The target is antibiotic biosynthesis monooxygenase from Pseudomonas syringae.

Target sequence: MSTQAKPIVLIAVLNAKTGKEAALKEALLALVEPTRAEPGNIEYVLFEKRDEAGTFYMRECFENQAALDAHVATAHYQQFAAVGGELFAQAPQLIFLDPVSD

Starting antibody Fv, numbered sequentially along each chain (H: heavy, L: light; target residues take no prefix): VH: QVQLVQSGSELKKPGASVRISCKASGYNFTAFITNWVRQAPGQGLEWMGWIKAGADKTTYAQAFTGRFVFSLDTSVNTAYLQINSLEAGDTAVYYCARVYGLLFNIFRYWGQGTLVTVSS VL: QSALTQPPSASGSPGQSVTISCTGTSSDVGGNSSVSWYQQHPGSAPKLIIYENSMRPSGVPDRFSGSKSGNTASLTVSGLQAEDEADYYCSSSDEDLTYVFGGGTKLTVL

Structure prediction before any mutation:
Amino acid sequence: MSTQAKPIVLIAVLNAKTGKEAALKEALLALVEPTRAEPGNIEYVLFEKRDEAGTFYMRECFENQAALDAHVATAHYQQFAAVGGELFAQAPQLIFLDPVSD
Amino acid sequence: QVQLVQSGSELKKPGASVRISCKASGYNFTAFITNWVRQAPGQGLEWMGWIKAGADKTTYAQAFTGRFVFSLDTSVNTAYLQINSLEAGDTAVYYCARVYGLLFNIFRYWGQGTLVTVSS
Amino acid sequence: QSALTQPPSASGSPGQSVTISCTGTSSDVGGNSSVSWYQQHPGSAPKLIIYENSMRPSGVPDRFSGSKSGNTASLTVSGLQAEDEADYYCSSSDEDLTYVFGGGTKLTVL
Repeated sequence: MSTQAKPIVLIAVLNAKTGKEAALKEALLALVEPTRAEPGNIEYVLFEKRDEAGTFYMRECFENQAALDAHVATAHYQQFAAVGGELFAQAPQLIFLDPVSD
Repeated sequence: QVQLVQSGSELKKPGASVRISCKASGYNFTAFITNWVRQAPGQGLEWMGWIKAGADKTTYAQAFTGRFVFSLDTSVNTAYLQINSLEAGDTAVYYCARVYGLLFNIFRYWGQGTLVTVSS
Repeated sequence: QSALTQPPSASGSPGQSVTISCTGTSSDVGGNSSVSWYQQHPGSAPKLIIYENSMRPSGVPDRFSGSKSGNTASLTVSGLQAEDEADYYCSSSDEDLTYVFGGGTKLTVL
């Protein structure tokens, strides 16, 4: 059986404050291309919940823990984190996942 | 490299005040919550609360809602813990800790600790 | 407020495995919040070794593993080494970002 380093798979759930829905969307969209350019990023896809403007899901996959650490250290991530308090209704929820299908 | 460097140990008398500093480097100081944790001699870790720059928001654990004051100076990337009206029971090591990214409940980075000793 | 319950001590010989328990309630360990584990050597600051129940930060050896079942989280240290002798604390939080540590477990390597 393979013993390769497991990818880090997660879904981030982000909820905008009332009146900040468009601003949060723009801030999240600004993360997408720079994150996809990170050497250790495998997947980074933004969704907005149907019929619930201001609720977002980011599907993320990184090669390993070191790649996730590098992502958190990037200027684009930290720039987003700095403005997040003005935009989030509540702390983001990060849901770490194990792939169970082949 | 993320670093949190705390001020040196303090020896104080009951009734005095002390201010502990926690200077941050290697990250955007306004992006992340800073937590404070107390450890009395021979005892376990005790969460005191947190503060976030730019959000004007603090949270104190119930036991720390009186004499303990968190503050920040973003011009020097420094968090502060002030303890007023010191008591002998305040003798402890005080740590600052930074969260791991937007995982606000996970203390990835810690200061080295500041010993405050309160004796007559 | 309430501390999470850990055994006050644990021990094992070099090369063995030791498991440290952390018991909470359905509103913390048993709920949606994650469990973290911290290692503390004497005179040093705590070090994060497990987050999100089972994830390891960079630089933590894979002989440290974590799991959660019901209201109990577990830290397992396999292949015990002398340097693993330390105090170990679990932690959890609620949805309001109020945070609690367990009482700590002193791990002795015999």

Every structure and binding outcome here comes from computation, not experiment.

## Trial 1: H:Ala31 and H:Arg108

What happens to binding with H:A31I + H:R108L? It is predicted to decrease. In the starting design, our first template, H:Ala31 in CDR-H1 rests against Ala81 and Ala82, while H:Arg108 in CDR-H3 grazes Asp69. Isoleucine may crowd the helix, but the variant cannot be placed reliably, so the cause is uncertain.

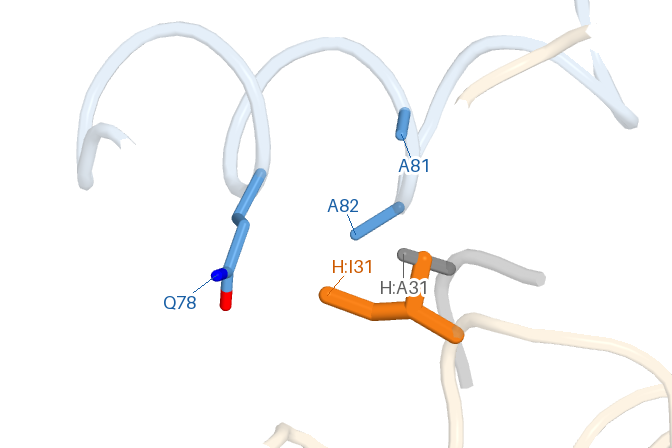
H:A31I near target Gln78, Ala81 and Ala82, with the old side chain gray, the new one orange and target residues blue. Dashes in these pictures mark polar contacts in a single prediction; a bond that most other predictions lack is treated as absent in the text.

## Trial 2: L:Leu97

Is complex formation favoured or disfavoured by L:L97G? Neither; the prediction is about the same. This CDR-L3 leucine only brushes Ala91. That touch disappears, as does the contact between H:Phe104 and Pro92, apparently at little cost. The template stays.

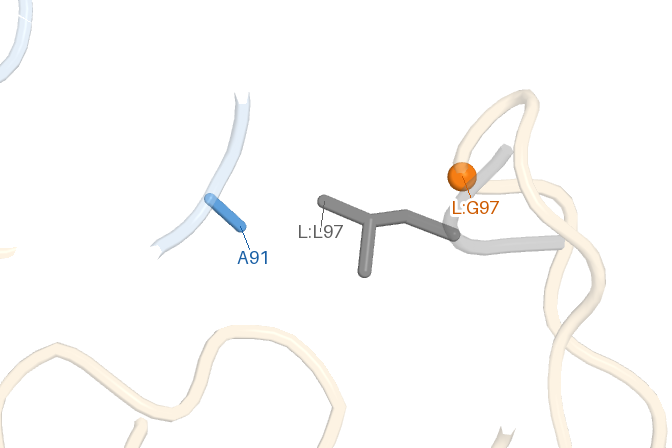
L:L97G beside target Ala91.

## Trial 3: H:Gly101 and L:Arg56

Would the antibody bind better or worse after H:G101L + L:R56Y? Neither; predicted binding is similar, and the template stays. In CDR-H3, H:Leu101 adds packing against Val72 and Leu94, perhaps offset because H:Leu102 stops packing against Tyr77 and H:Phe104 leaves Pro92. Either side chain at L:56, in CDR-L2, merely skims Gln65.

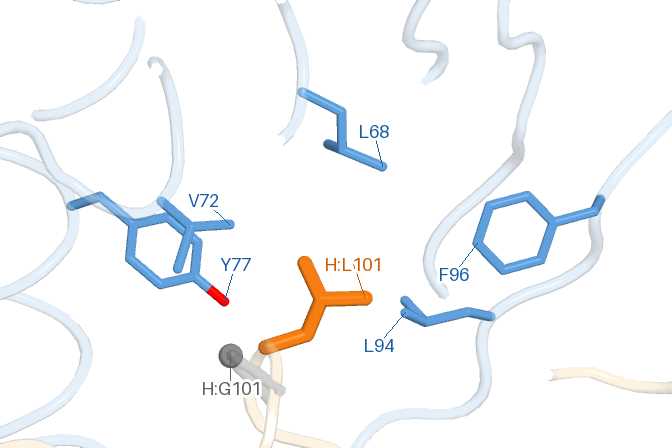
H:G101L among target Leu68, Val72, Tyr77, Leu94 and Phe96.

## Trial 4: H:Phe104 and L:Ser58

Could H:F104I + L:S58N give a tighter hold? Yes, a tighter hold is predicted, and this becomes the template. H:Ile104 in CDR-H3 keeps Ala91 but gives up Pro92. In CDR-L2, L:Asn58 trades serine's hydrogen bond to Asp69 for packing against Gln65 and Ala66, while framework residue L:Tyr51 reaches Phe96. Neither change can be credited alone.

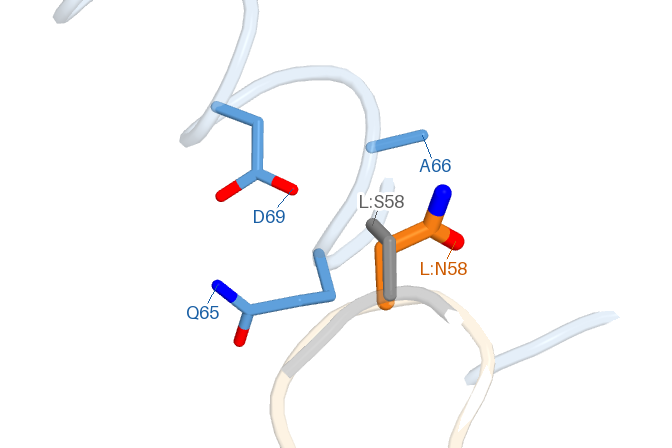
L:S58N near target Gln65, Ala66 and Asp69.

## Trial 5: H:Leu102 and L:Tyr51

What is the expected outcome of H:L102H + L:Y51R? Probably greatly diminished binding. H:Leu102 in CDR-H3 nestles among Tyr77, Phe80, Ala81, Phe88 and Pro92, and L:Tyr51 hydrogen-bonds to Gln65 and touches Phe96. The variant has no dependable pose. Polar histidine and charged arginine plausibly suit these largely hydrophobic surroundings poorly.

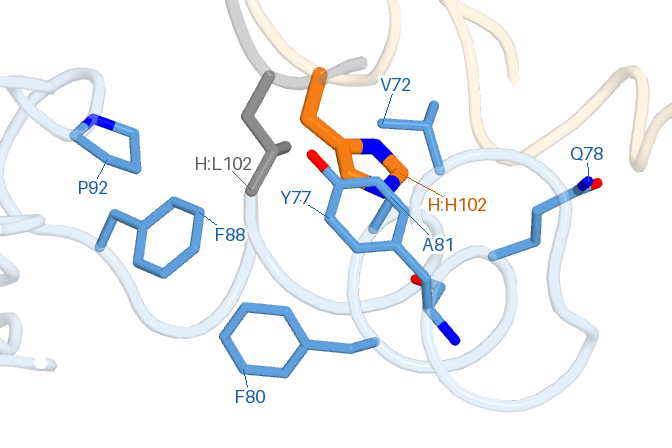
H:L102H, laid onto the template's pose, among target Tyr77, Phe80, Ala81, Phe88 and Pro92.

## Trial 6: H:Ile104 and L:Glu95

What happens to binding if we introduce H:I104Y + L:E95L? Predicted binding increases, and both changes join the template. H:Tyr104 keeps Ala91 and regains Pro92, although L:Tyr51 leaves Phe96. Aromatic rings often sit well against proline, which may help here. Position L:95 in CDR-L3 makes no lasting contact before or after, but could contribute indirectly.

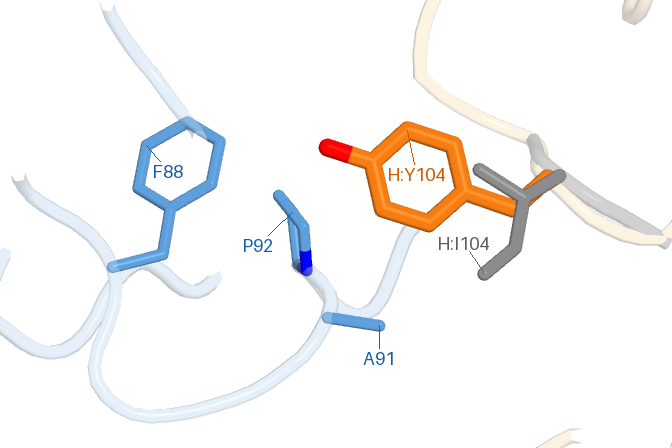
H:I104Y beside target Phe88, Ala91 and Pro92.

## Trial 7: H:Tyr27 and H:Phe32

Does H:Y27R + H:F32L favour or disfavour the complex? It is strongly disfavoured in the model. H:Phe32 lies against Tyr77, Gln78 and Ala81, whereas leucine meets Ala81 and Ala82. Gln78 also loses its faint touch from H:27, its packing with H:Asn28 and H:Ala31, and its backbone hydrogen bond with H:Asn28. The aromatic residues may hold CDR-H1 in place.

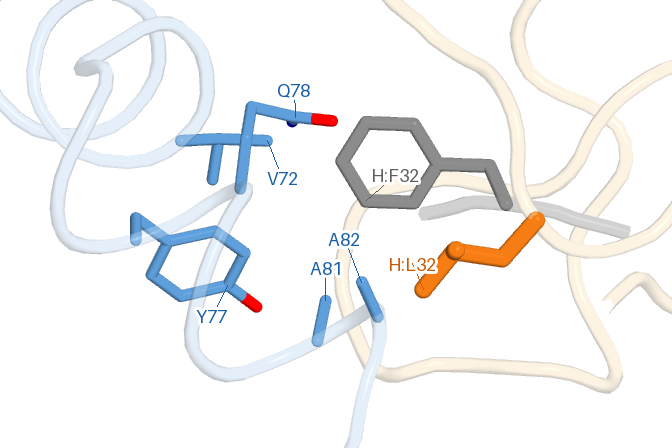
H:F32L near target Val72, Tyr77, Gln78, Ala81 and Ala82.

## Trial 8: H:Gly54 and H:Arg108

Would binding be better or worse after H:G54V + H:R108H? Much worse, by prediction. H:Val54 in CDR-H2 gains a contact with Glu86, while H:His108 loses arginine's light touch on Asp69. Removing a positive charge near that aspartate may be costly, or CDR-H2 may need glycine's flexibility.

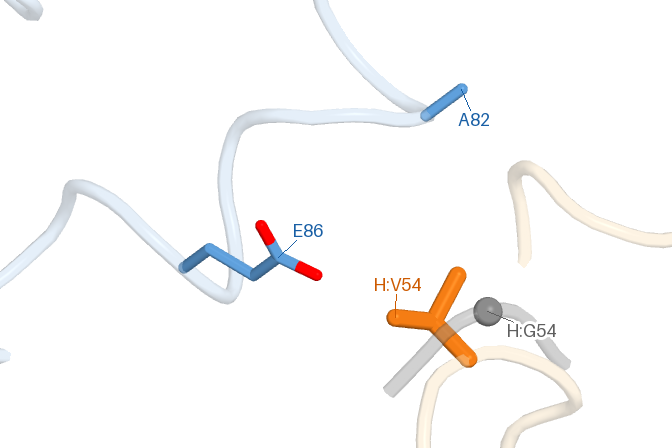
H:G54V near target Ala82 and Glu86.

## Trial 9: H:Asn105

Could H:N105S tighten the hold on the target? No, the modelled hold is far looser. Neither residue at this CDR-H3 position keeps contact with the target, yet H:Phe32 loses Tyr77 and Ala81. The asparagine may therefore support the arrangement of the binding loops from within the antibody.

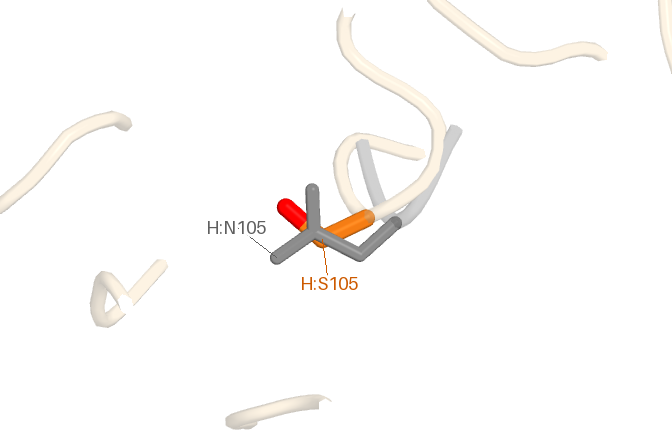
H:N105S, with no target residue close enough to draw.

## Trial 10: H:Tyr100 and L:Glu52

What should we expect from H:Y100Q + L:E52Y? Much weaker predicted binding. H:Tyr100 in CDR-H3 hydrogen-bonds to Gln65 and Asp69 while leaning on Leu68 and Val72, and L:Glu52 in CDR-L2 lies against Phe96. No trustworthy pose emerges afterwards. Glutamine lacks tyrosine's reach and ring, and a ring at L:52 might be too bulky.

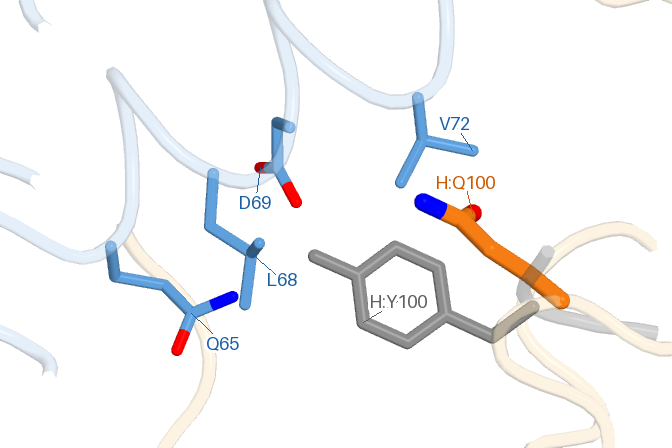
H:Y100Q, laid onto the template's pose, near target Gln65, Leu68, Asp69 and Val72.

## Trial 11: H:Leu103 and L:Asn58

How does binding respond to H:L103Y + L:N58S? It is computed to decrease. H:Tyr103 in CDR-H3 retains leucine's contacts with Leu94 and Phe96 and adds Leu68. L:Ser58 exchanges packing against Ala66 for a hydrogen bond to Asp69. These contacts do not explain the decline, though a hydroxyl may be unwelcome in that hydrophobic patch.

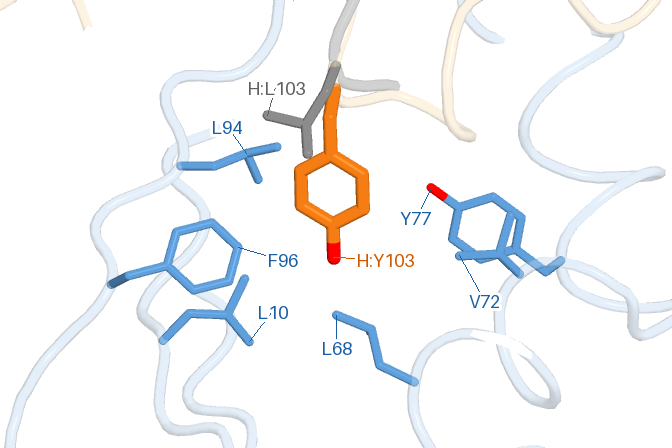
H:L103Y among target residues including Leu68, Leu94 and Phe96.

## Trial 12: H:Ala31 and H:Tyr104

Is complex formation favoured or disfavoured by H:A31Y + H:Y104P? Heavily disfavoured, the prediction says. H:Ala31 fits against Gln78 and Ala82, and H:Tyr104 covers Ala91 and Pro92. The variant's placement is uncertain, as with isoleucine at H:31. Space there may be limited, although proline could also distort CDR-H3.

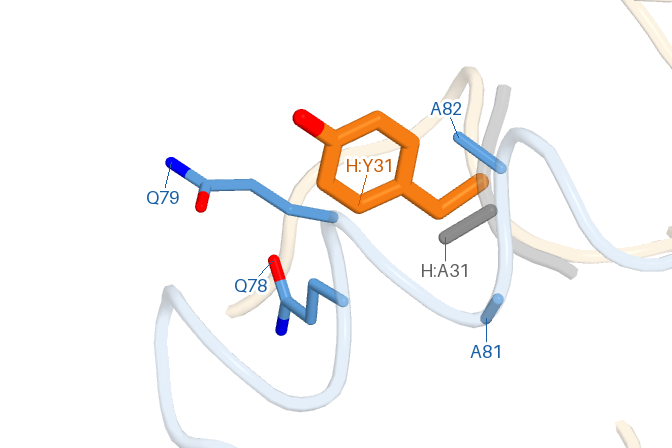
H:A31Y near target Gln78, Gln79, Ala81 and Ala82.

## Trial 13: H:Phe32 and H:Tyr100

Would the antibody bind better or worse with H:F32H + H:Y100L? Far worse in the model. H:His32 only grazes Ala81 and Ala82, giving up Tyr77 and Gln78, and H:Asn28 and H:Ala31 again let go of Gln78. H:Leu100 still meets Val72 but lacks a hydroxyl for bonding to Gln65 and Asp69. Either loss could matter.

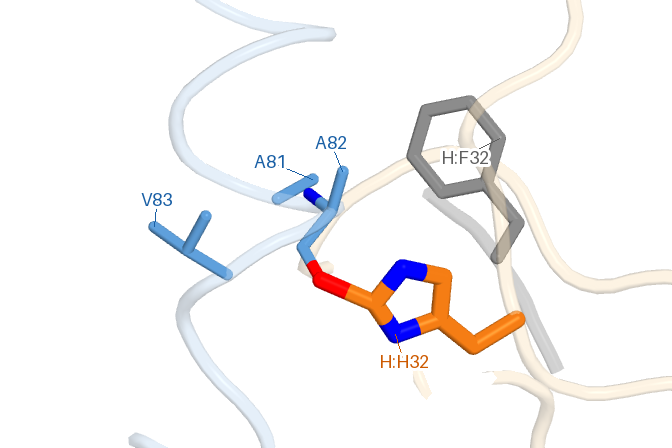
H:F32H, with the old binder laid onto the new pose, near target Ala81, Ala82 and Val83.

## Trial 14: H:Leu103

Could H:L103F give a firmer grip? No, a looser one is predicted. Phenylalanine touches Leu94 and Phe96 just as leucine does, so the contacts offer no explanation. Together with the tyrosine trial, this suggests that the site fits a branched aliphatic side chain better than a ring.

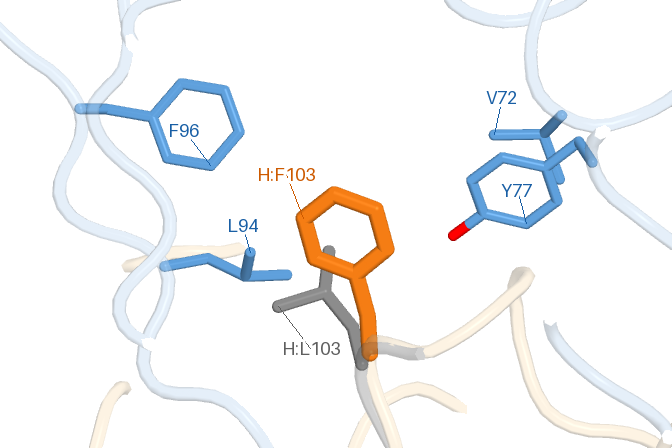
H:L103F near target Val72, Tyr77, Leu94 and Phe96.

## Trial 15: H:Ile33

What is the expected outcome of H:I33P? Probably improved binding, and the change enters the template. Neither residue steadily touches the target, and H:Tyr104 even loses its packing with Ala91 and Pro92, so contacts do not account for the gain. Proline may stiffen CDR-H1 in a useful shape beside H:Phe32.

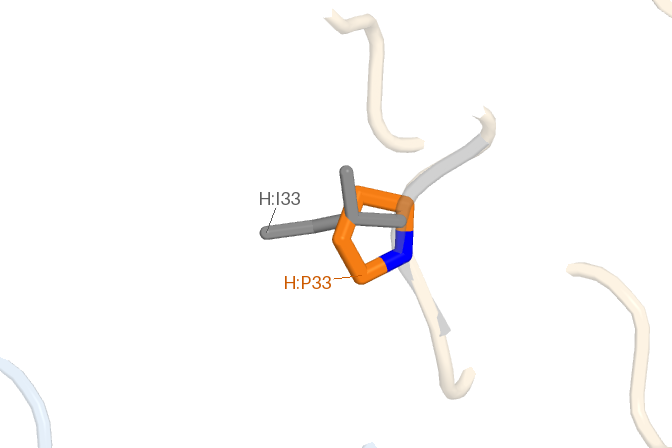
H:I33P, with no target residue near enough to show.

## Trial 16: L:Asn58

What happens to binding with L:N58S alone? Predicted binding stays about level, and the template keeps asparagine. Serine swaps packing against Gln65 and Ala66 for the Asp69 hydrogen bond, seemingly an even trade. This hints that the heavy-chain changes drive trials 4 and 11, though their templates differ from this one.

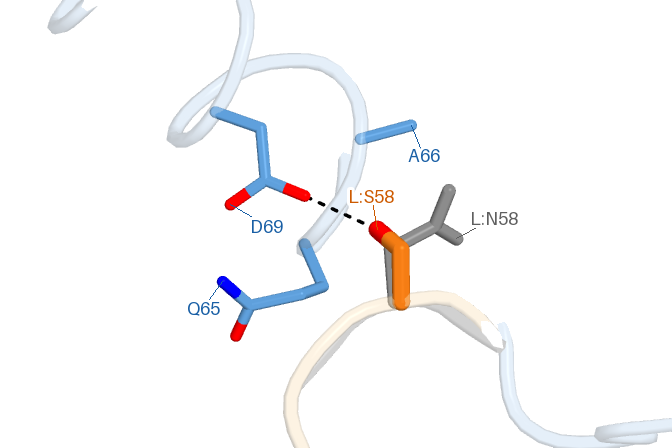
L:N58S near target Gln65, Ala66 and Asp69.

## What the target wants

The best design carries H:I33P + H:F104Y + L:S58N + L:E95L and is predicted to bind far better than the starting antibody.

Final sequence: VH: QVQLVQSGSELKKPGASVRISCKASGYNFTAFPTNWVRQAPGQGLEWMGWIKAGADKTTYAQAFTGRFVFSLDTSVNTAYLQINSLEAGDTAVYYCARVYGLLYNIFRYWGQGTLVTVSS VL: QSALTQPPSASGSPGQSVTISCTGTSSDVGGNSSVSWYQQHPGSAPKLIIYENSMRPNGVPDRFSGSKSGNTASLTVSGLQAEDEADYYCSSSDLDLTYVFGGGTKLTVL

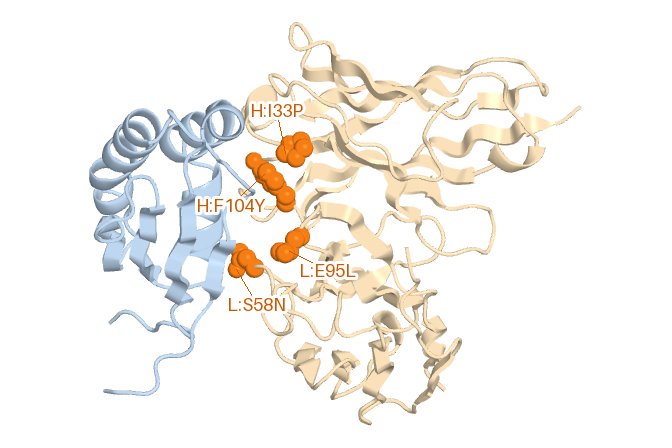
The final complex, with the target pale blue, the binder pale orange and side chains that differ from the start as orange spheres.

The predictions favour a hydrophobic centre supplied by CDR-H3: leucine at H:102 among Tyr77, Phe80, Ala81, Phe88 and Pro92, with a backbone hydrogen bond to Tyr77, and leucine at H:103 against Leu94 and Phe96. Beside it, they favour polar partners, with H:Tyr100 bonding to Gln65 and Asp69, L:Tyr51 to Gln65, and H:Arg108 forming a salt bridge with Asp69 in the final model. L:Glu52 and L:Met55 help cover Phe96, and L:58 accepts serine or asparagine.

Along the helix around Gln78, the preferred set is H:Asn28, a small H:Ala31 and an aromatic H:Phe32. Residues without steady contacts matter too, with proline favoured at H:33 and asparagine at H:105.

The predictions argue most directly against a ring at H:103 and serine at H:105. On the evidence of paired changes only, they also discourage bulk at H:31, polarity at H:102, and replacing H:Phe32, H:Tyr100 or H:Arg108.